A binder for this site had to cover a largely hydrophobic surface of helices and loops while accommodating the arginines along its edges. Burying nonpolar side chains pays only if their shapes fit, and charged groups that lose their water need partners in return. The target was a glutathione S-transferase UstS-like C-terminal domain-containing protein from Hypocreales, and the binder was a 92-residue miniprotein with three helices.

Target sequence: MDSYKIADILEEKHPEPSIPLNTPVQLKFRELLIPFMGALTPIYVPGVAQRLLGDESVDYFRTTRHKDLGMPLDDYGKQKAPGAFERAEPFALAITALLNETPSGPFFLGDSVSYTDIIWAAILLFFKRLGNDHYEEVLRRTGDAEAHVRLLDALSPWTGRDD

Starting binder sequence: MSESEEEEEEEEERKFEELMQGIAKAVVKLLFRASEEEDEEERKRLYSEAEKLLVDAMEIAMAMNPEQMFNFFEIMEKAMREEEREREEERQ

Folding the sequences together gives this model.
Amino acid sequence: MDSYKIADILEEKHPEPSIPLNTPVQLKFRELLIPFMGALTPIYVPGVAQRLLGDESVDYFRTTRHKDLGMPLDDYGKQKAPGAFERAEPFALAITALLNETPSGPFFLGDSVSYTDIIWAAILLFFKRLGNDHYEEVLRRTGDAEAHVRLLDALSPWTGRDD
Amino acid sequence: MSESEEEEEEEEERKFEELMQGIAKAVVKLLFRASEEEDEEERKRLYSEAEKLLVDAMEIAMAMNPEQMFNFFEIMEKAMREEEREREEERQ
């Protein structure tokens, strides 16, 4: 088989770059993300009302959450936030382990960006928008803050932070 | 809940779904543009724009219902598959 035929076969099996979606890494990540975000619900749901929503949205949000929770949202936060980061920690550590499985680059697939990287970056930046205290605590609970910051930096045109 | 309040709630849910689908489509197009971009600085800029829209969408979803963040991720996955399919058809 000459080189042209081999090259054609390889090119056909490896189409132009795209964003991988249903990788084994993405499936494992989703399984970890659900309980991670579930444990942090008493952190970010009150945080959205306290720090992110404008006047038109915040009253509706607080009223509907009060109805669903059976208590005022801030009291829910005070009651359930203690221990939330501790409950999230096993899943944060597992996300770090998943990230470090392919150490050839900063992404979950190593040198290749995938959907998993974009979702995780958005979640980290969401916590940063809630507040640097929450962002830093998420990073601390990952057990390897530097690995996650490298992922963020690799996706950003600037290394600076505008907090 | 009165019928007037129920109708208003249904309209708000429809508006929310349309907004989430629109944001998801915009994010997906940015991600695919970034994957094709050879210039590193422009590629990173496109990823950053997609990330900002994603964070905005998560904020909006949680303002409606905290569980809607996971529903938005499902909308994103559907948009990704649609875009991938469309791009594959264009290459043929």

All structures and binding effects here came from model predictions, and experiments might show something different. Each design made swaps in the current lead, initially the starting binder, and was compared with it.

The first design was Met1Trp + Leu54Lys + Asp56Ser. Binder Met1 had grazed target Lys67, while on the second helix Leu54 lay against target Ile118, Ile119 and Ala122, and Asp56 formed a salt bridge with target Arg129. The swaps were predicted to destabilize the complex severely, and no reliable binding mode emerged. A charge placed among nonpolar side chains and the removal of an ion pair were both plausible causes.

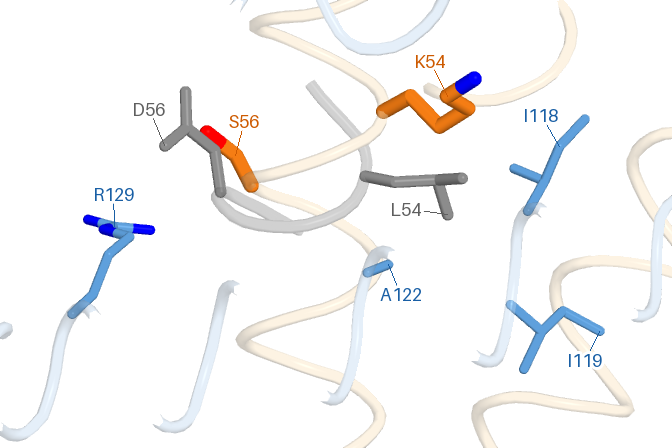
Leu54Lys and Asp56Ser near target Ile118, Ile119, Ala122 and Arg129, with old side chains gray, new ones orange and target residues blue. Here and below, any dashes link polar atoms that lie close in one sampled model; the text goes by what most predictions agree on, which may be fewer bonds.

In Lys52Glu + Met62Phe + Glu77Gly, the old lysine had barely reached target Arg129, and the methionine had rested on target Tyr44 and Phe126. Glu77, on the binder's third helix, had paired with target Arg30 and leaned on target Tyr115. This design was predicted to destabilize the complex, and its position on the target was uncertain. Glycine removed the carboxylate and tends to loosen helices, which may have mattered, though the swaps could not be separated.

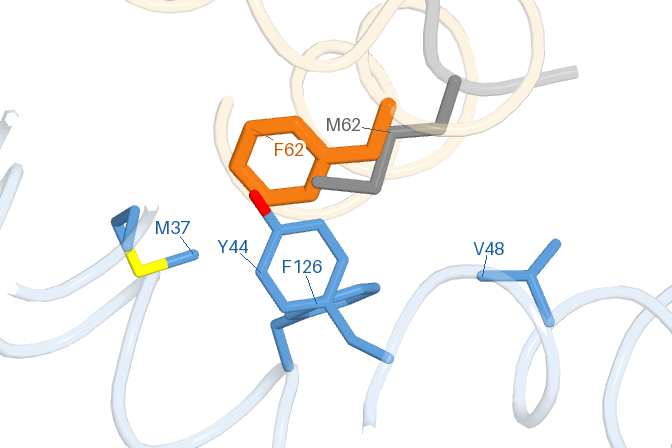
Met62Phe beside target Met37, Tyr44, Val48 and Phe126.

Phe70Tyr + Phe73Tyr + Glu77Ile changed the same glutamate and two neighbors on the third helix. Phe70 had covered target Ile34 and Met37, and Phe73 had touched target Leu33 and Ile119, with a backbone hydrogen bond to target Tyr115. The prediction was a large destabilization, with no dependable pose. The added hydroxyls may have lacked partners in nonpolar surroundings, and isoleucine could not keep the salt bridge.

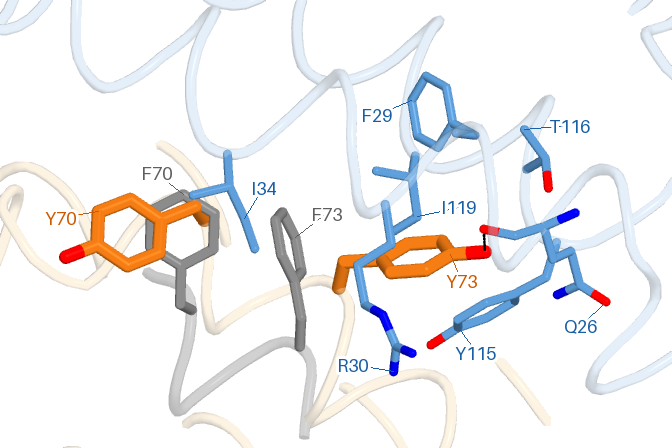
Phe73Tyr and Phe70Tyr among target Phe29, Arg30, Ile34, Tyr115 and Ile119.

Next came Leu54Phe + Glu59Asp + Arg91Tyr. Leu54 had occupied the patch around target Ile118, Glu59 had touched target Leu52 and paired with target Arg129, and Arg91 had no lasting contact. Together they were predicted to destabilize the complex greatly. No trustworthy pose was found, but a rigid ring might have crowded the space that held leucine, and the shorter acid might have reached its partners less easily.

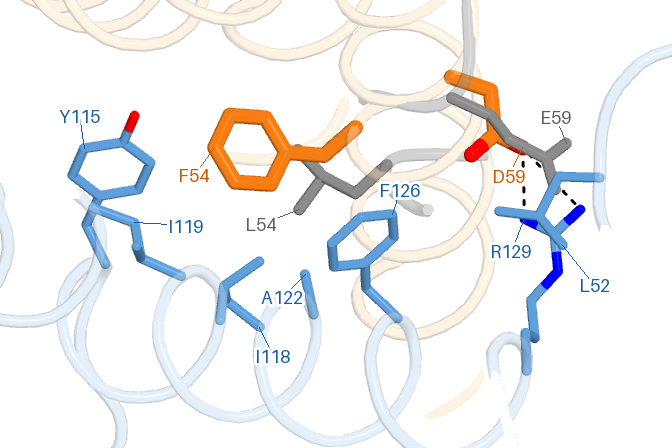
Leu54Phe and Glu59Asp with target Leu52, Ile118, Ile119, Ala122 and Arg129.

Tyr47Trp + Val55Ile + Arg91Ala combined that distant arginine with two positions on the second helix. Tyr47 had lain on target Val113 and Leu155, and Val55 among target Ala122, Leu125, Phe126 and Arg129. The complex was predicted to be destabilized. Trp47 kept only target Val113, Ile55 and binder Met58 both lost target Phe126, and binder Lys44 and Glu51 lost target Ser156 and Leu155, respectively. Added bulk may have eased the helix away from the surface.

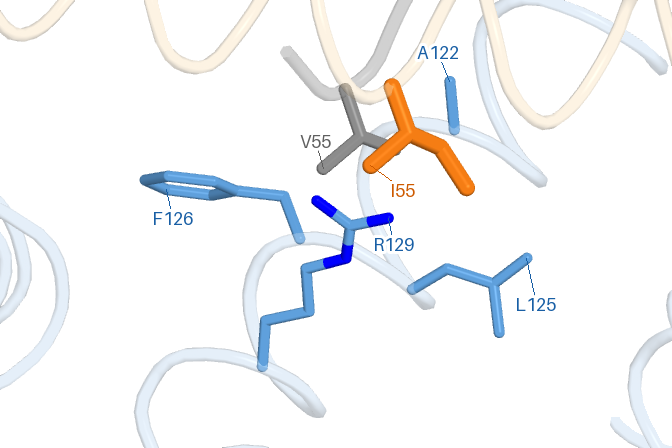
Val55Ile against target Ala122, Leu125, Phe126 and Arg129.

Glu77Leu stood alone, replacing the side chain that met target Arg30 and Tyr115. This one swap was predicted to destabilize the complex sharply and left no credible pose. Leucine suits a helix well, so the likelier problem was the loss of a polar, charged partner for the arginine.

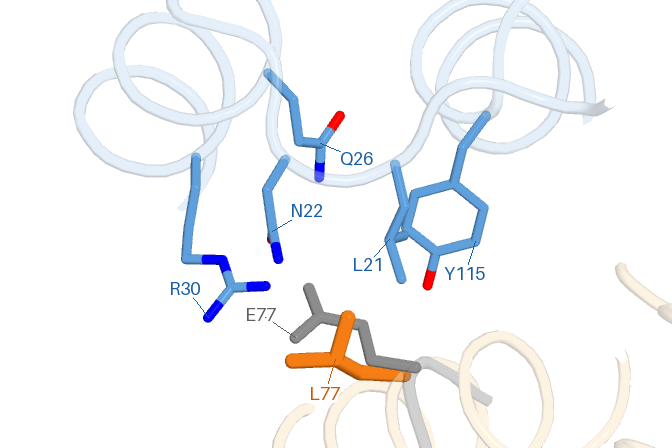
Glu77Leu, laid onto the earlier design's pose, near target Leu21, Gln26, Arg30 and Tyr115.

Glu77Gln exchanged the same carboxylate, the partner of target Arg30, for an amide of similar size. It was predicted to destabilize the complex, though less than leucine had. The pose was again uncertain. Since glutamine kept the shape and could still form hydrogen bonds, the comparison suggested that polarity helped but that the negative charge itself mattered.

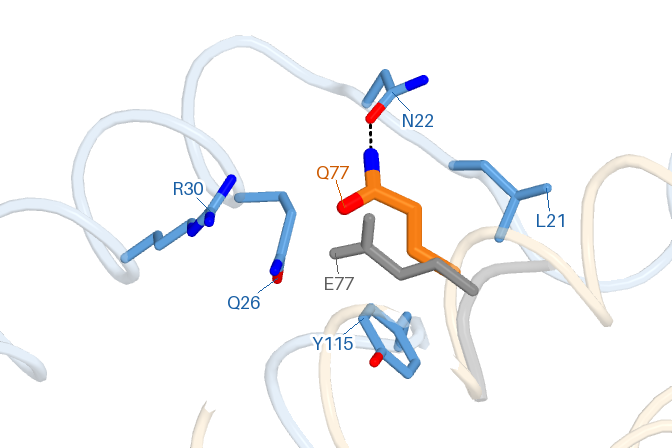
Glu77Gln near target Leu21, Gln26, Arg30 and Tyr115.

Tyr47Trp by itself enlarged the ring that sat on target Val113 and Leu155. Predicted stability was essentially unchanged. Tryptophan kept both contacts and added target Phe107, while binder Glu77 slipped off target Tyr115. The position evidently had room for a larger ring, making Val55Ile the stronger suspect in the earlier combination. The swap was not carried forward.

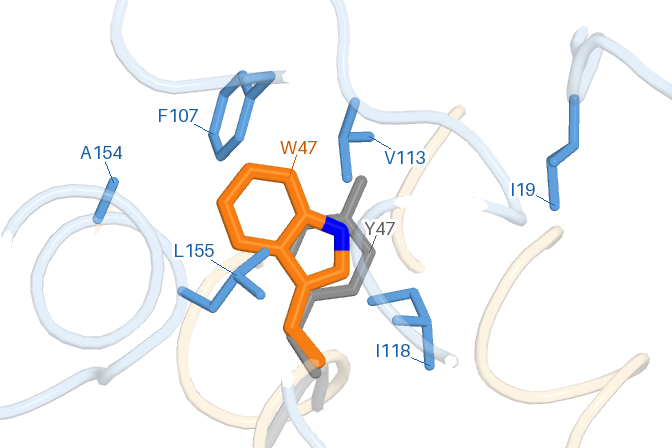
Tyr47Trp beside target Phe107, Val113, Ile118 and Leu155.

The next design was Tyr47Phe + Met58Ile + Phe70Trp. Tyr47 had touched target Val113 and Leu155, Met58 target Ala122, Ile123 and Phe126, and Phe70 target Ile34 and Met37. These swaps were predicted to stabilize the complex substantially, and all three entered the current lead. Phe47 added target Ile118, Ile58 gave up target Ile123, and Trp70 extended to target Leu33, which binder Phe73 no longer touched. Shedding a hydroxyl and broadening a ring could each have improved nonpolar packing, but no swap could be credited alone.

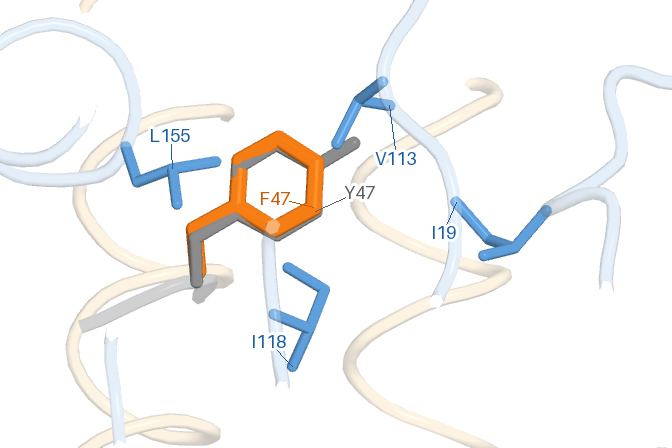
Tyr47Phe with target Ile19, Val113, Ile118 and Leu155.

Val55Tyr + Glu59Asp + Met64Tyr altered the second helix. Val55 had nestled among target Ala122, Leu125, Phe126 and Arg129, Glu59 had contacted target Leu52 and Arg129, and Met64 had brushed target Arg65. A large destabilization was predicted, and the binder shifted. Tyr55 lost target Phe126 and Arg129, Asp59 kept the salt bridge but lost target Leu52, and Tyr64 made a backbone hydrogen bond to target Arg65. Binder Leu31 also left target Ile118. As with isoleucine, position 55 may have lacked room for anything larger than valine.

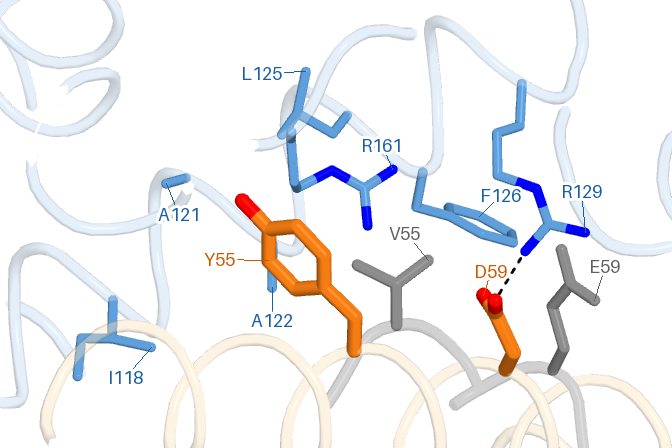
Val55Tyr and Glu59Asp facing target Ala122, Leu125, Phe126 and Arg129.

In Ser35Asn + Met69Gln + Trp70Met, the serine on the binder's first helix had touched target Ile19, the methionine target Met37, and the tryptophan target Leu33, Ile34 and Met37. The design was predicted to destabilize the complex heavily and could not be placed with confidence. Introducing a polar amide and removing a broad ring probably weakened the cover over target Met37, although asparagine may also have fitted poorly.

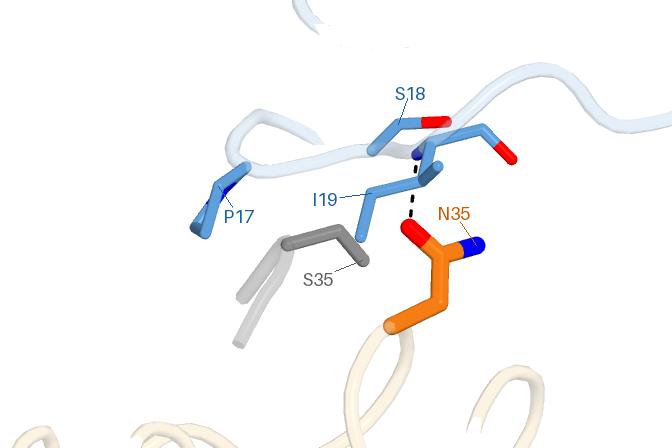
Ser35Asn next to target Pro17, Ser18 and Ile19.

Lys52Asp reversed the charge of a second-helix residue that only skimmed target Arg129. It was predicted to stabilize the complex and joined the current lead. Aspartate itself still barely met the arginine. Nearby, binder Lys44 gained target Leu155, and binder Glu51 traded target Leu125 for Ile118 and a hydrogen bond to the backbone of target Ala122. Relief of repulsion between positive charges was a reasonable explanation. Glutamate should have offered similar relief earlier, but it had come with the loss of Glu77.

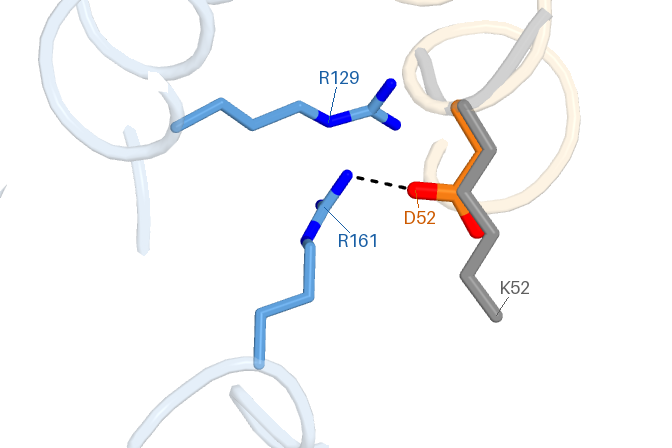
Lys52Asp near target Arg129 and Arg161.

Glu41Lys + Glu59Tyr + Glu77Lys replaced three acids. Glu41 had no persistent contact, Glu59 had paired with target Arg129 while touching target Leu52 and Phe126, and Glu77 had paired with target Arg30 beside target Leu21 and Tyr115. The predicted destabilization was large, and no convincing pose remained. Neither replacement could sustain its salt bridge, and Lys77 would probably have repelled the arginine.

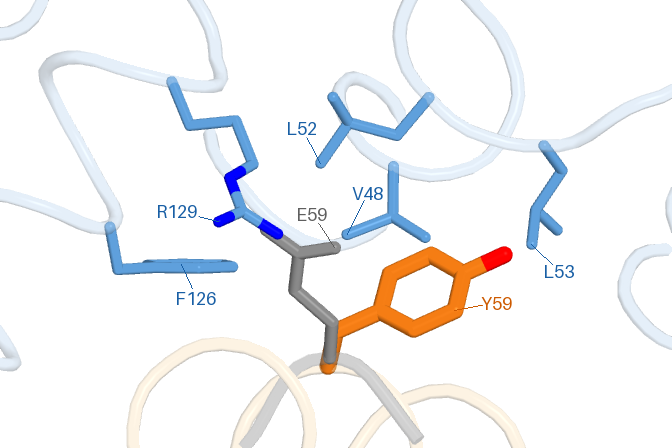
Glu59Tyr among target Val48, Leu52, Leu53, Phe126 and Arg129.

Ser35Ala + Glu51Leu + Met62Pro followed. Ser35 had rested on target Pro17, Ser18 and Ile19, Glu51 had touched target Ile118 and hydrogen-bonded to the backbone of target Ala122, and Met62 had met target Tyr44, Val48 and Phe126. The combination was predicted to destabilize the complex markedly. Ala35 made no steady contact, Leu51 touched target Ala122 and Leu125 without the hydrogen bond, and Pro62 reached only target Val45. Binder Lys44 lost target Leu155 and Ser156. Proline may also have distorted the helix, since it lacks a backbone NH.

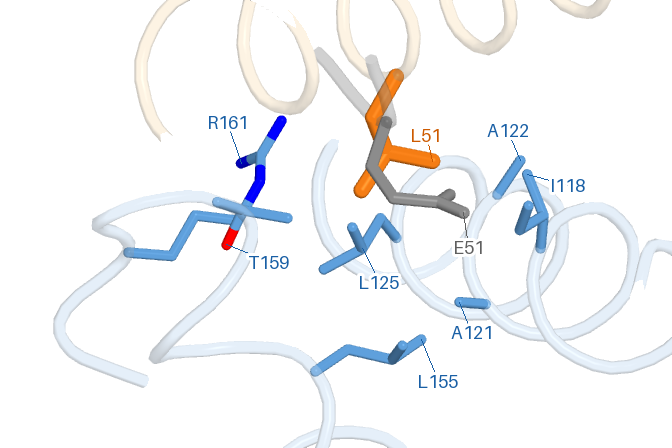
Glu51Leu beside target Ile118, Ala121, Ala122, Leu125 and Leu155.

In Met62Ile + Ala63Gly + Met76Leu, Met62 had contacted target Tyr44, Val48 and Phe126, Ala63 target Leu53, and Met76 target Tyr115. This design was predicted to stabilize the complex and became the current lead. Ile62 and Leu76 kept their predecessors' partners, while Gly63 only grazed target Leu53 and Phe61. Binder Glu51 gained target Ala121 and Leu125, and binder Glu77 gained a hydrogen bond to target Tyr115, although contacts with target Pro17 and Leu155 were lost elsewhere. Branched side chains may have given up less flexibility on binding than methionine, but the contacts did not single out a cause.

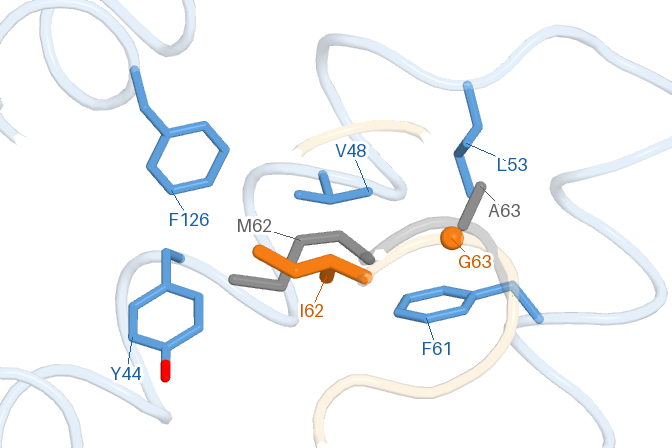
Met62Ile and Ala63Gly with target Tyr44, Val48, Leu53, Phe61 and Phe126.

That design was the best overall, carrying Tyr47Phe + Lys52Asp + Met58Ile + Met62Ile + Ala63Gly + Phe70Trp + Met76Leu. It was predicted to form a far more stable complex than the starting binder, with a confidently modelled interface.

Final binder sequence: MSESEEEEEEEEERKFEELMQGIAKAVVKLLFRASEEEDEEERKRLFSEAEDLLVDAIEIAIGMNPEQMWNFFEILEKAMREEEREREEERQ

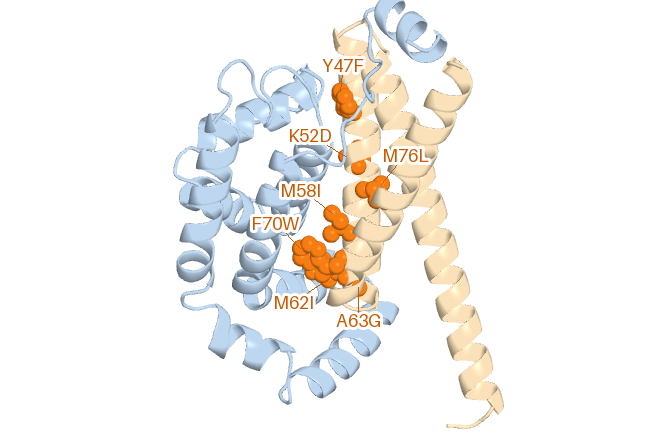
The whole final complex, with the target pale blue, the binder pale orange and side chains that differ from the start as orange spheres.

The predictions favored a closely fitted nonpolar face built on the binder's second and third helices. Aromatic rings suited position 47, near target Val113 and Leu155, and position 70, over target Leu33, Ile34 and Met37. Compact aliphatic side chains suited positions 54, 55, 58 and 62, along target Ala122 and Phe126, and position 76, on target Tyr115. Most of these preferences rested on combined swaps.

Around that face, the predictions favored acids: Asp52, Asp56 and Glu59 toward target Arg129, Glu51 at the backbone of target Ala122, and Glu77. The clearest evidence came from the single swaps at 52 and 77, although in the final model Glu77 was held by target Leu21 and Tyr115 and the Arg30 salt bridge was no longer evident. The changes to avoid, on these predictions, were removing the charge at 77, placing lysine near the target's arginines and, less certainly, enlarging residue 54 or 55, adding polar groups to the nonpolar face, or putting proline at 62.